Tuning a minibinder against an ImmA/IrrE family metallo-endopeptidase

The target is an ImmA/IrrE family metallo-endopeptidase from Eubacterium, possibly a single domain of it: MCREKDVVDRLVEKYKTCDPFELCDYMNIEVRYTDIGEYRGMYRYSKRNQFITINTSVPDDLLKIVCGHEIGHALLHRGMNRIFMDTTFFVPSKYERQADRVSAYLALANWDKRDLYGLSIDEIYGLTDIPVEYLWLVIGK

The starting minibinder is: MSEEEIFKEESAEAKEEIQFTIIALKIAQKQYEASSGGEAESLKKEIADIKDDLSELLEEAKSKGYVSDEEVQAIKKEQGIN

Predicted complex (target, then binder):
């Protein structure tokens, strides 16, 4: 069992939700929406306060993915400032890959594993609307 | 992993965090320029907090040998930290 799945399973069990915005409320993480240029989101920790900023340009259907990514930093990289960049122009660091895996596990936590059994990645995407690049991070693991 | 590879990786990670903190500072400063009233007072405090965080990151990176004193002083001057 990988570290990212373990921390997601524990978080969902603790708060009884996999909705990243509900989780932010339970975790006392302030969520803001701001134009931050080309970046998707930011995670910042300062003086016992945690902040997630989501770019106003993020489409509605990706808001949970971006928020879940930043929760990944809150779970695994607490005390570090992180910026979520578009991977079209940037190869992600190990920290960003870990945060992406947390977000993918959170998104999949809403779905019964039995309903996904035997489905291809494309079929899972069609059922869940979870982007395939996130599904590839976690399926078969 | 060799000690050399670990040092290089830790150095790159520390420099990346410094860069991201500078970006966060610039974003907050831009928001402050467009703000007024209570929002401006909140952003002014946030900017001060980010500058403190940046100063701590720079001193830690220097103590571990990832950046030189000259690099630290240049960044502090550029970002208005003393």
């Amino acid at each position: 069992m990988c570290r990212e799945k373990d921390v997601v399973d524990r978080l969902v069990e603790k708060y009884k939700t996999c909705d990243p915005f509900e989780l932010c409320d339970y975790m006392n993480i302030e969520v803001r929406y701001t134009d931050i240029g080309e970046y998707r989101g930011m995670y910042r920790y300062s003086k016992r306060n945690q902040f997630i900023t989501i770019n106003t340009s993020v489409p509605d259907d990706l808001l949970k993915i971006v928020c879940g990514h930043e929760i990944g930093h809150a779970l695994l990289h607490r005390g570090m400032n992180r910026i979520f960049m578009d991977t079209t122009f940037f190869v992600p660091s190990k920290y960003e890959r870990q945060a992406d895996r947390v977000s993918a596990y959170l998104a999949l936590a809403n779905w019964d594993k039995r309903d996904l059994y035997g489905l291809s990645i494309d079929e899972i995407y069609g059922l869940t609307d979870i982007p395939v690049e996130y599904l590839w991070l976690v399926i078969g693991k | 992993m060799s000690e050399e590879e670990i040092f290089k990786e830790e150095s790159a990670e520390a420099k990346e965090e410094i860069q991201f903190t500078i970006i966060a500072l610039k974003i907050a400063q831009k928001q402050y320029e467009a703000s007024s009233g209570g929002e401006a007072e909140s952003l002014k405090k946030e900017i001060a907090d980010i500058k403190d965080d940046l100063s701590e990151l720079l001193e830690e990176a220097k103590s571990k040998g990832y950046v030189s004193d000259e690099e630290v002083q240049a960044i502090k001057k550029e970002q208005g930290i003393n």

Every structure and outcome here is a computer prediction, not a laboratory measurement.

Problem: Consider E17Q, S36K and E46D in the starting binder, our baseline. Do they raise, lower or preserve predicted binding?

Solution: They raise it greatly, and this variant becomes the baseline. On the binder's first helix, Q17 sheds a negative charge but still rests against target M80 and hydrogen-bonds to the N81 backbone. On the second helix, the shorter D46 keeps the salt bridges to target R32 and R44 and also touches F51. Loop position 36 has no lasting target contact before or after. No single mutation can take the credit.

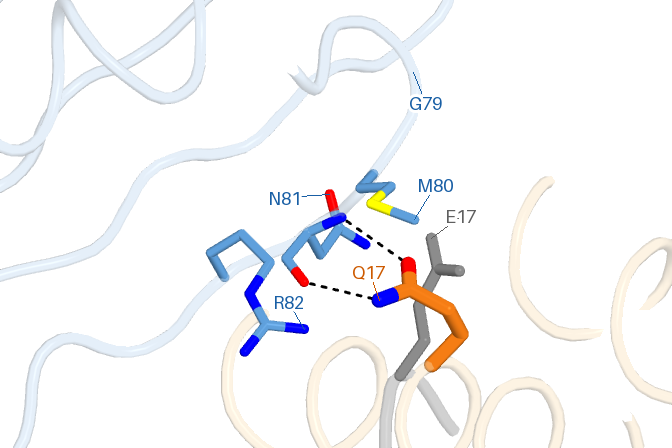
E17Q beside target M80, N81 and R82, with the old side chain gray, the new one orange and the target's residues blue. Only one of the repeated predictions is pictured each time, with dashes for its possible hydrogen bonds; only those that persist from model to model count as bonds in the text.

Problem: Would swapping the baseline for its E16M, F20M, D49G variant improve predicted binding?

Solution: No, it is a major setback, and the variant cannot be reliably placed on the target. Methionine cannot replace binder E16's salt bridge to target R82, and it lacks the ring that F20 lays against target N81, R82, I83 and M85. Glycine removes the side chain touching target K47 and may loosen the second helix. Any of these could be responsible.

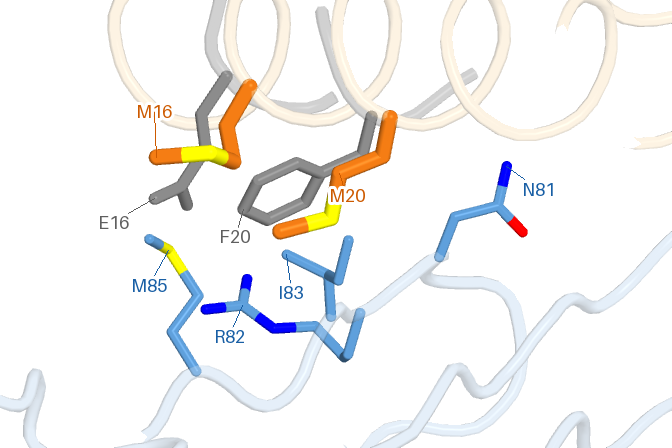
F20M and E16M near target N81, R82, I83 and M85.

Problem: What would you expect from E16R, F20L and I50S?

Solution: Expect much weaker binding, with no dependable model of the complex. Binder R16 would bring a positive charge toward target R82, formerly its position's salt-bridge partner. Leucine offers less surface than F20's ring, and serine less than I50, which leans on target R44. Charge repulsion and lost packing are both plausible causes.

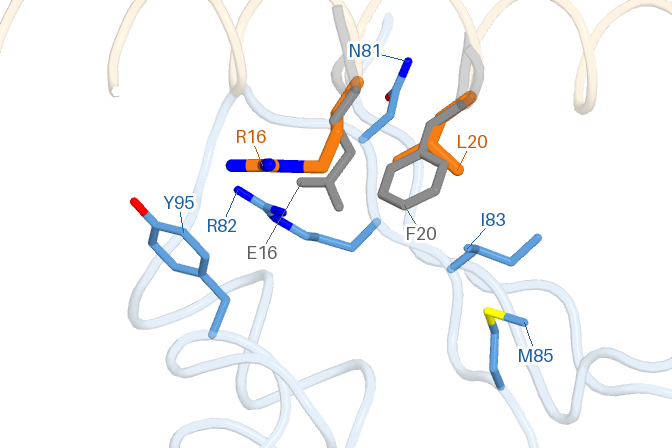
F20L and E16R with target N81, R82, I83, M85 and Y95.

Problem: What is the predicted verdict on D53W?

Solution: Detrimental. On the binder's second helix, D53 hydrogen-bonds to target S46 and forms a salt bridge with K47. Tryptophan gives up both and lies against target R82 instead, while binder E16 loses its bridge to that arginine. The new contacts apparently do not repay the lost polar ones.

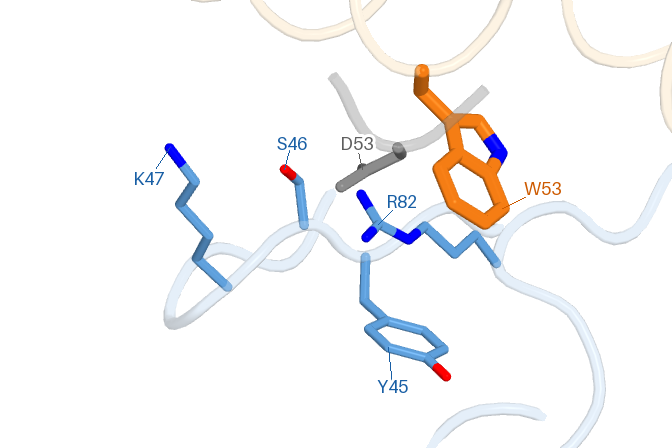
D53W among target Y45, S46, K47 and R82.

Problem: What is the expected affinity change for I50T?

Solution: An increase, so T50 joins the baseline. Isoleucine only rests against target R44, whereas threonine hydrogen-bonds to it. A small hydroxyl-bearing side chain probably suits this charged neighbor better than a hydrocarbon does. Binder I23 also gains contact with target I83, and binder K30 with target T34 and D35.

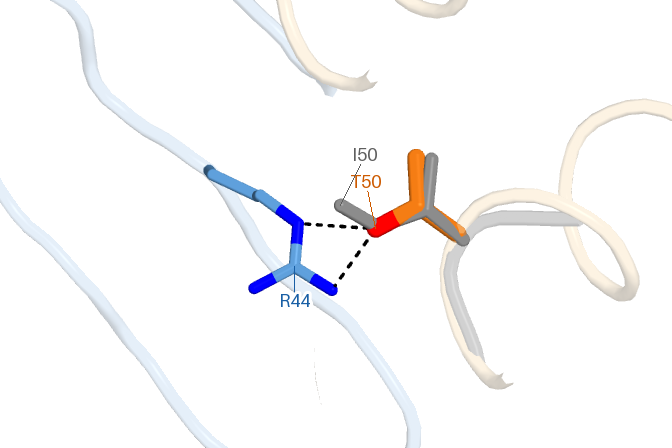
I50T next to target R44.

Problem: Consider Q17K. Does it raise, lower or preserve predicted binding?

Solution: It lowers it sharply, leaving no trustworthy bound arrangement. Binder Q17 touches target M80 and hydrogen-bonds to the N81 backbone, as the original glutamate did. Lysine is longer and cannot accept a hydrogen bond, and its positive charge may be unwelcome near target R82.

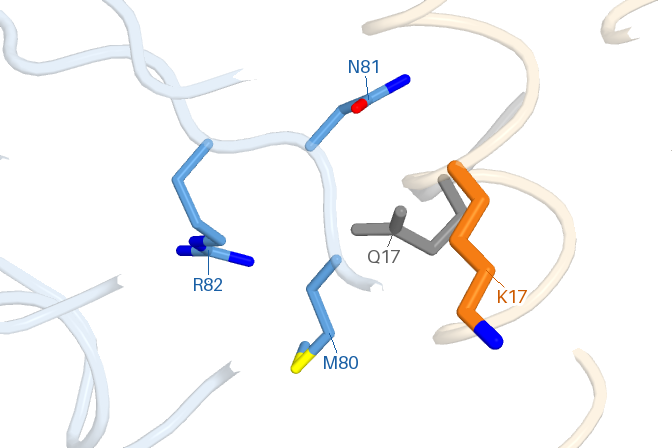
Q17K by target M80, N81 and R82.

Problem: Would trading the baseline for the E13Y, F20E, E56Q variant improve modelled binding?

Solution: No, it is a large step backward, and where the binder sits becomes uncertain. Binder E13 hydrogen-bonds to target Y95, and E56 pairs with target K47, a salt bridge glutamine cannot make. F20E puts a charge where a ring covered target I83, which looks costly, though the effects cannot be separated.

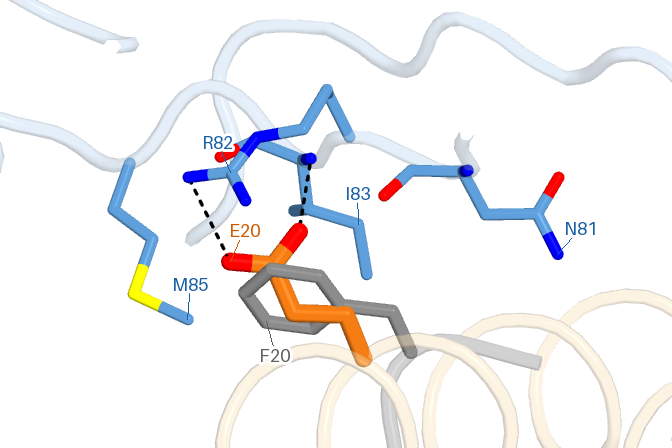
F20E facing target N81, R82, I83 and M85.

Problem: What would you expect if the binder carried E13S?

Solution: Expect roughly unchanged binding, so the baseline keeps E13. The short serine on the first helix loses the hydrogen bond to target Y95 and finds no stable replacement. That bond seems to contribute little.

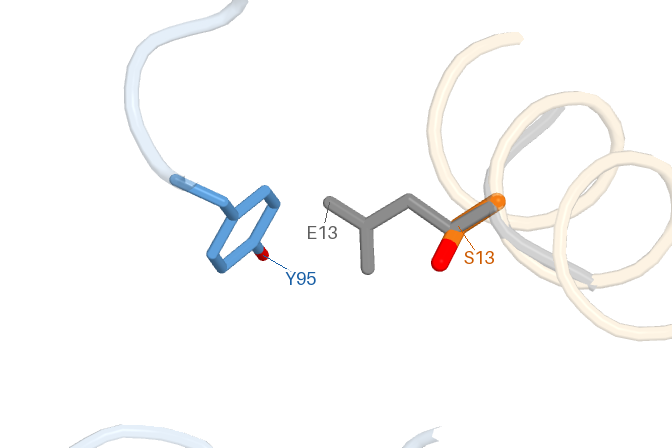
E13S near target Y95.

Problem: How does the prediction judge D53S?

Solution: Strongly detrimental. Serine keeps neither the hydrogen bond to target S46 nor the salt bridge to K47, and binder K30 loses its pairing with target D35. Since both a large and a small replacement fare worse, position 53 probably needs aspartate's particular chemistry.

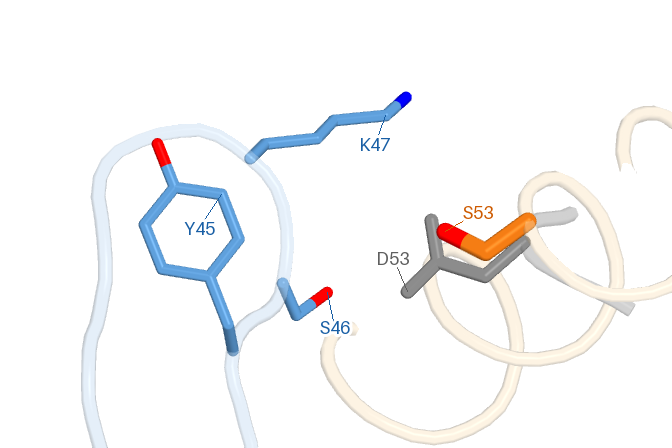
D53S beside target Y45, S46 and K47.

Problem: How is affinity expected to change with I23L?

Solution: It decreases steeply. On the binder's first helix, leucine touches target Y39 and I83 just as isoleucine does, so the local contacts don't explain the drop. Further along, binder K30 loses contact with target T34 and D35, and Q31 loses a hydrogen bond to target R32. Moving the side chain's branch point may subtly reseat the helix.

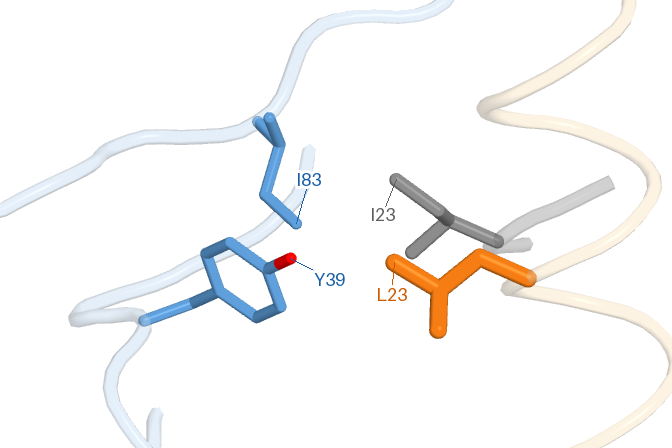
I23L with target Y39 and I83.

Problem: Consider A24M. Does modelled binding rise, fall or hold steady?

Solution: It rises, and M24 enters the baseline. Alanine on the first helix reaches only target M42, while methionine extends to R44 and N81 as well. Its long, flexible side chain likely fills space that alanine leaves empty. Binder D52 also regains a salt bridge to target K47, although K30 loses its contacts with target T34 and D35.

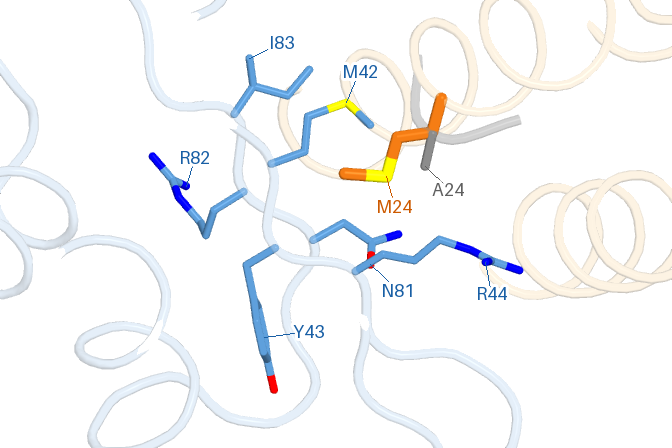
A24M amid target M42, Y43, R44 and N81.

Problem: Would the E16D variant improve on the baseline's predicted binding?

Solution: No, it is a setback. Aspartate keeps the negative charge but is one carbon shorter, and the salt bridge to target R82 disappears. Binder E13's hydrogen bond to target Y95 and F20's contact with target M85 go too. Reach appears to matter here, along with charge.

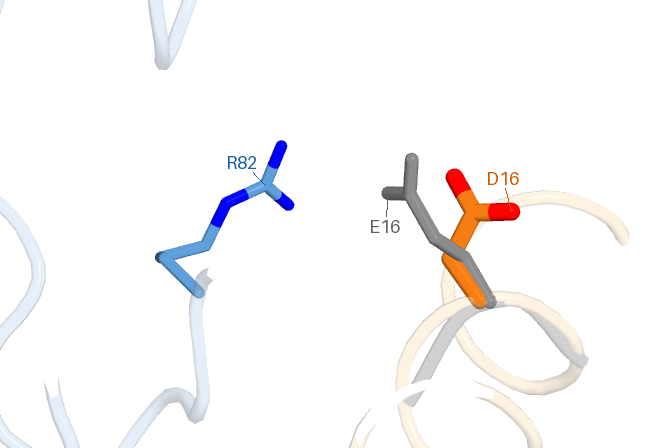
E16D opposite target R82.

Problem: What would you expect from E13Y, D49N and D53Q together?

Solution: Expect far weaker binding. Binder Y13 leaves target Y95 for M80, and N49 adds a hydrogen bond to target K47. Q53 trades its links to target S46 and K47 for hydrogen bonds to N81 and the Y45 backbone, while binder D46 loses its bridge to target R44. The loss of D53 is a natural suspect, given the earlier variants, but the other mutations may contribute.

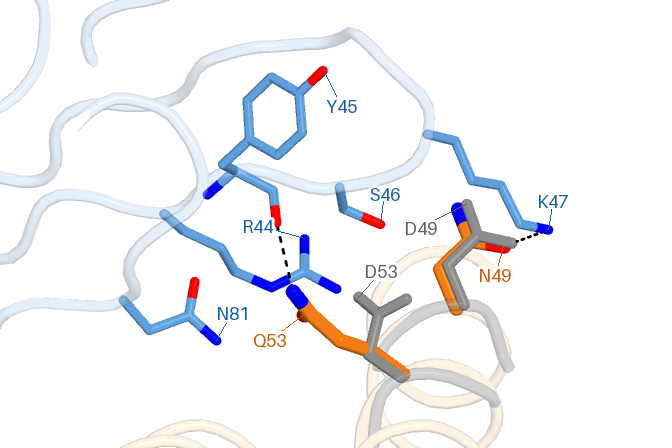
D53Q and D49N near target R44, Y45, S46, K47 and N81.

Problem: What is the computed verdict on M24Y?

Solution: Highly detrimental. Tyrosine still touches target M42 and R44 and adds a hydrogen bond to R32, but it lets go of N81. The binder shifts, pulling its E13 off target Y95 and its Q17 off target M80. The space that accommodates a flexible methionine probably cannot take a rigid ring without displacing the helix.

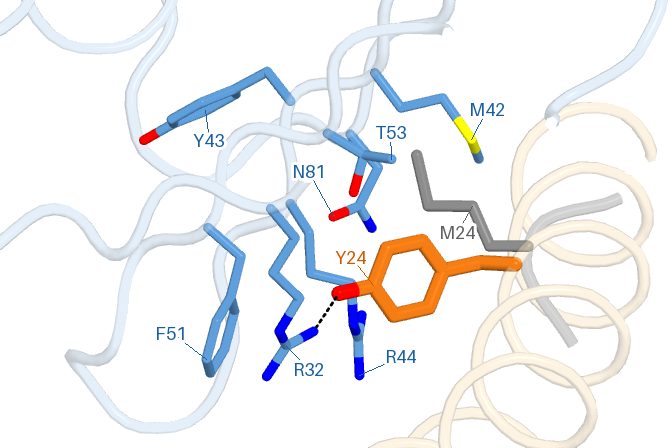
M24Y among target R32, M42, R44, F51 and N81.

Problem: What affinity change is expected for D53E?

Solution: A large decrease, with no convincing placement on the target. Glutamate preserves the charge, so charge alone does not seem to be enough. Its extra carbon may carry the carboxylate past the spot where aspartate engages both target S46 and K47.

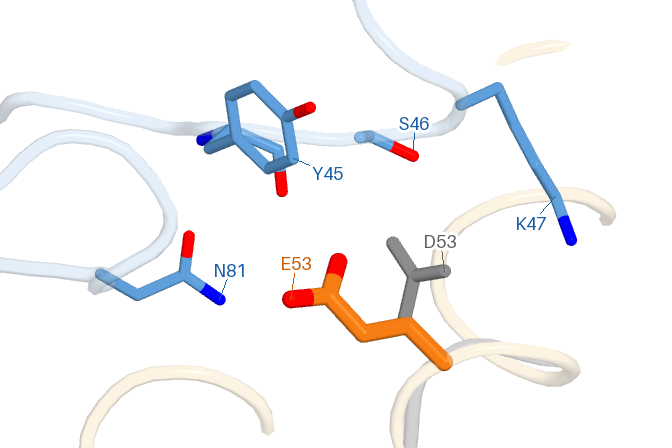
D53E, laid onto the earlier design's pose, with target Y45, S46, K47 and N81.

Problem: Consider D53I. Does it strengthen, weaken or preserve predicted binding?

Solution: It weakens it greatly. Isoleucine can form neither of aspartate's polar bonds and only grazes target Y45, S46 and N81. Binder T50 also loses its hydrogen bond to target R44. A hydrocarbon seems a poor match for this polar patch.

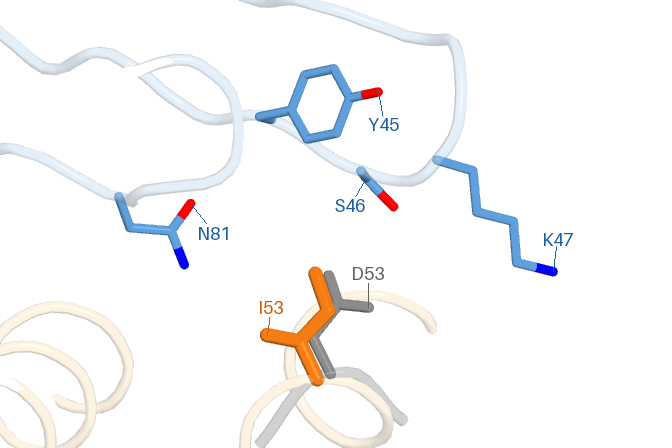
D53I near target Y45, S46, K47 and N81.

Problem: Would replacing the baseline with the E13L, E16S, D49F variant improve computed binding?

Solution: No, it is a severe setback, and the modelled complex is unreliable. The binder gives up acidic side chains that met target Y95, R82 and K47, respectively. E13S was tolerated while E16D was not, which casts suspicion on position 16, though the two new hydrophobic residues could also be at fault.

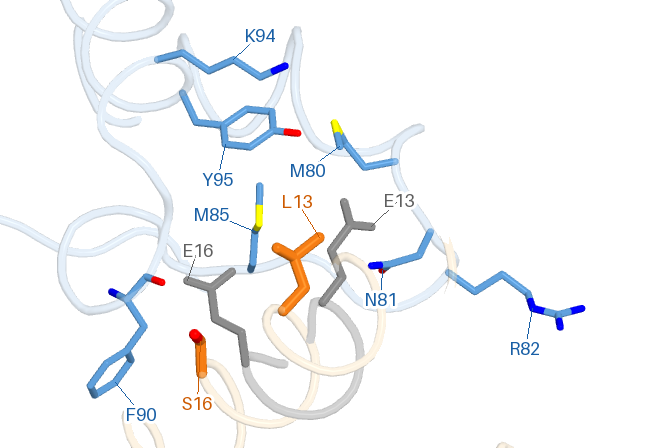
E13L and E16S with target M80, R82, K94 and Y95.

The best design carries E17Q, A24M, S36K, E46D and I50T, has a confidently modelled interface, and is predicted to bind far better than the start: MSEEEIFKEESAEAKEQIQFTIIMLKIAQKQYEASKGGEAESLKKDIADTKDDLSELLEEAKSKGYVSDEEVQAIKKEQGIN

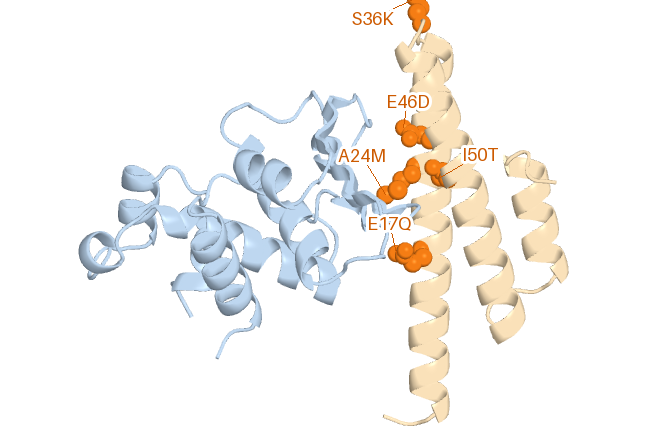
The final complex, with the target pale blue, the binder pale orange and the side chains that differ from the start as orange spheres.

The predictions favor a binder with closely fitted hydrophobic residues along its first helix: F20 against target I83 and M85, I23 against Y39 and I83, M24 against M42, and I27 against I36 and M42. Isoleucine beats leucine at binder position 23, and methionine beats both alanine and tyrosine at 24. Every variant lacking F20 fares badly, though each also carries other mutations. Nearby, binder Q17 and T21 supply hydrogen bonds to target N81, and Q31 to target T34.

Around that core, the predictions favor acidic side chains of the right length facing the target's positive charges. Binder E16 needs glutamate's reach to meet target R82, while D53 needs the shorter aspartate for target S46 and K47 and tolerates none of the replacements tried. Binder D46 pairs with target R32 and R44, and T50 adds a useful hydrogen bond to R44. Binder E13's bond to target Y95 looks dispensable. The changes to avoid are lysine at binder position 17, tyrosine at 24, the loss of the acids at 16 and 53, and the seemingly mild swaps E16D, I23L and D53E.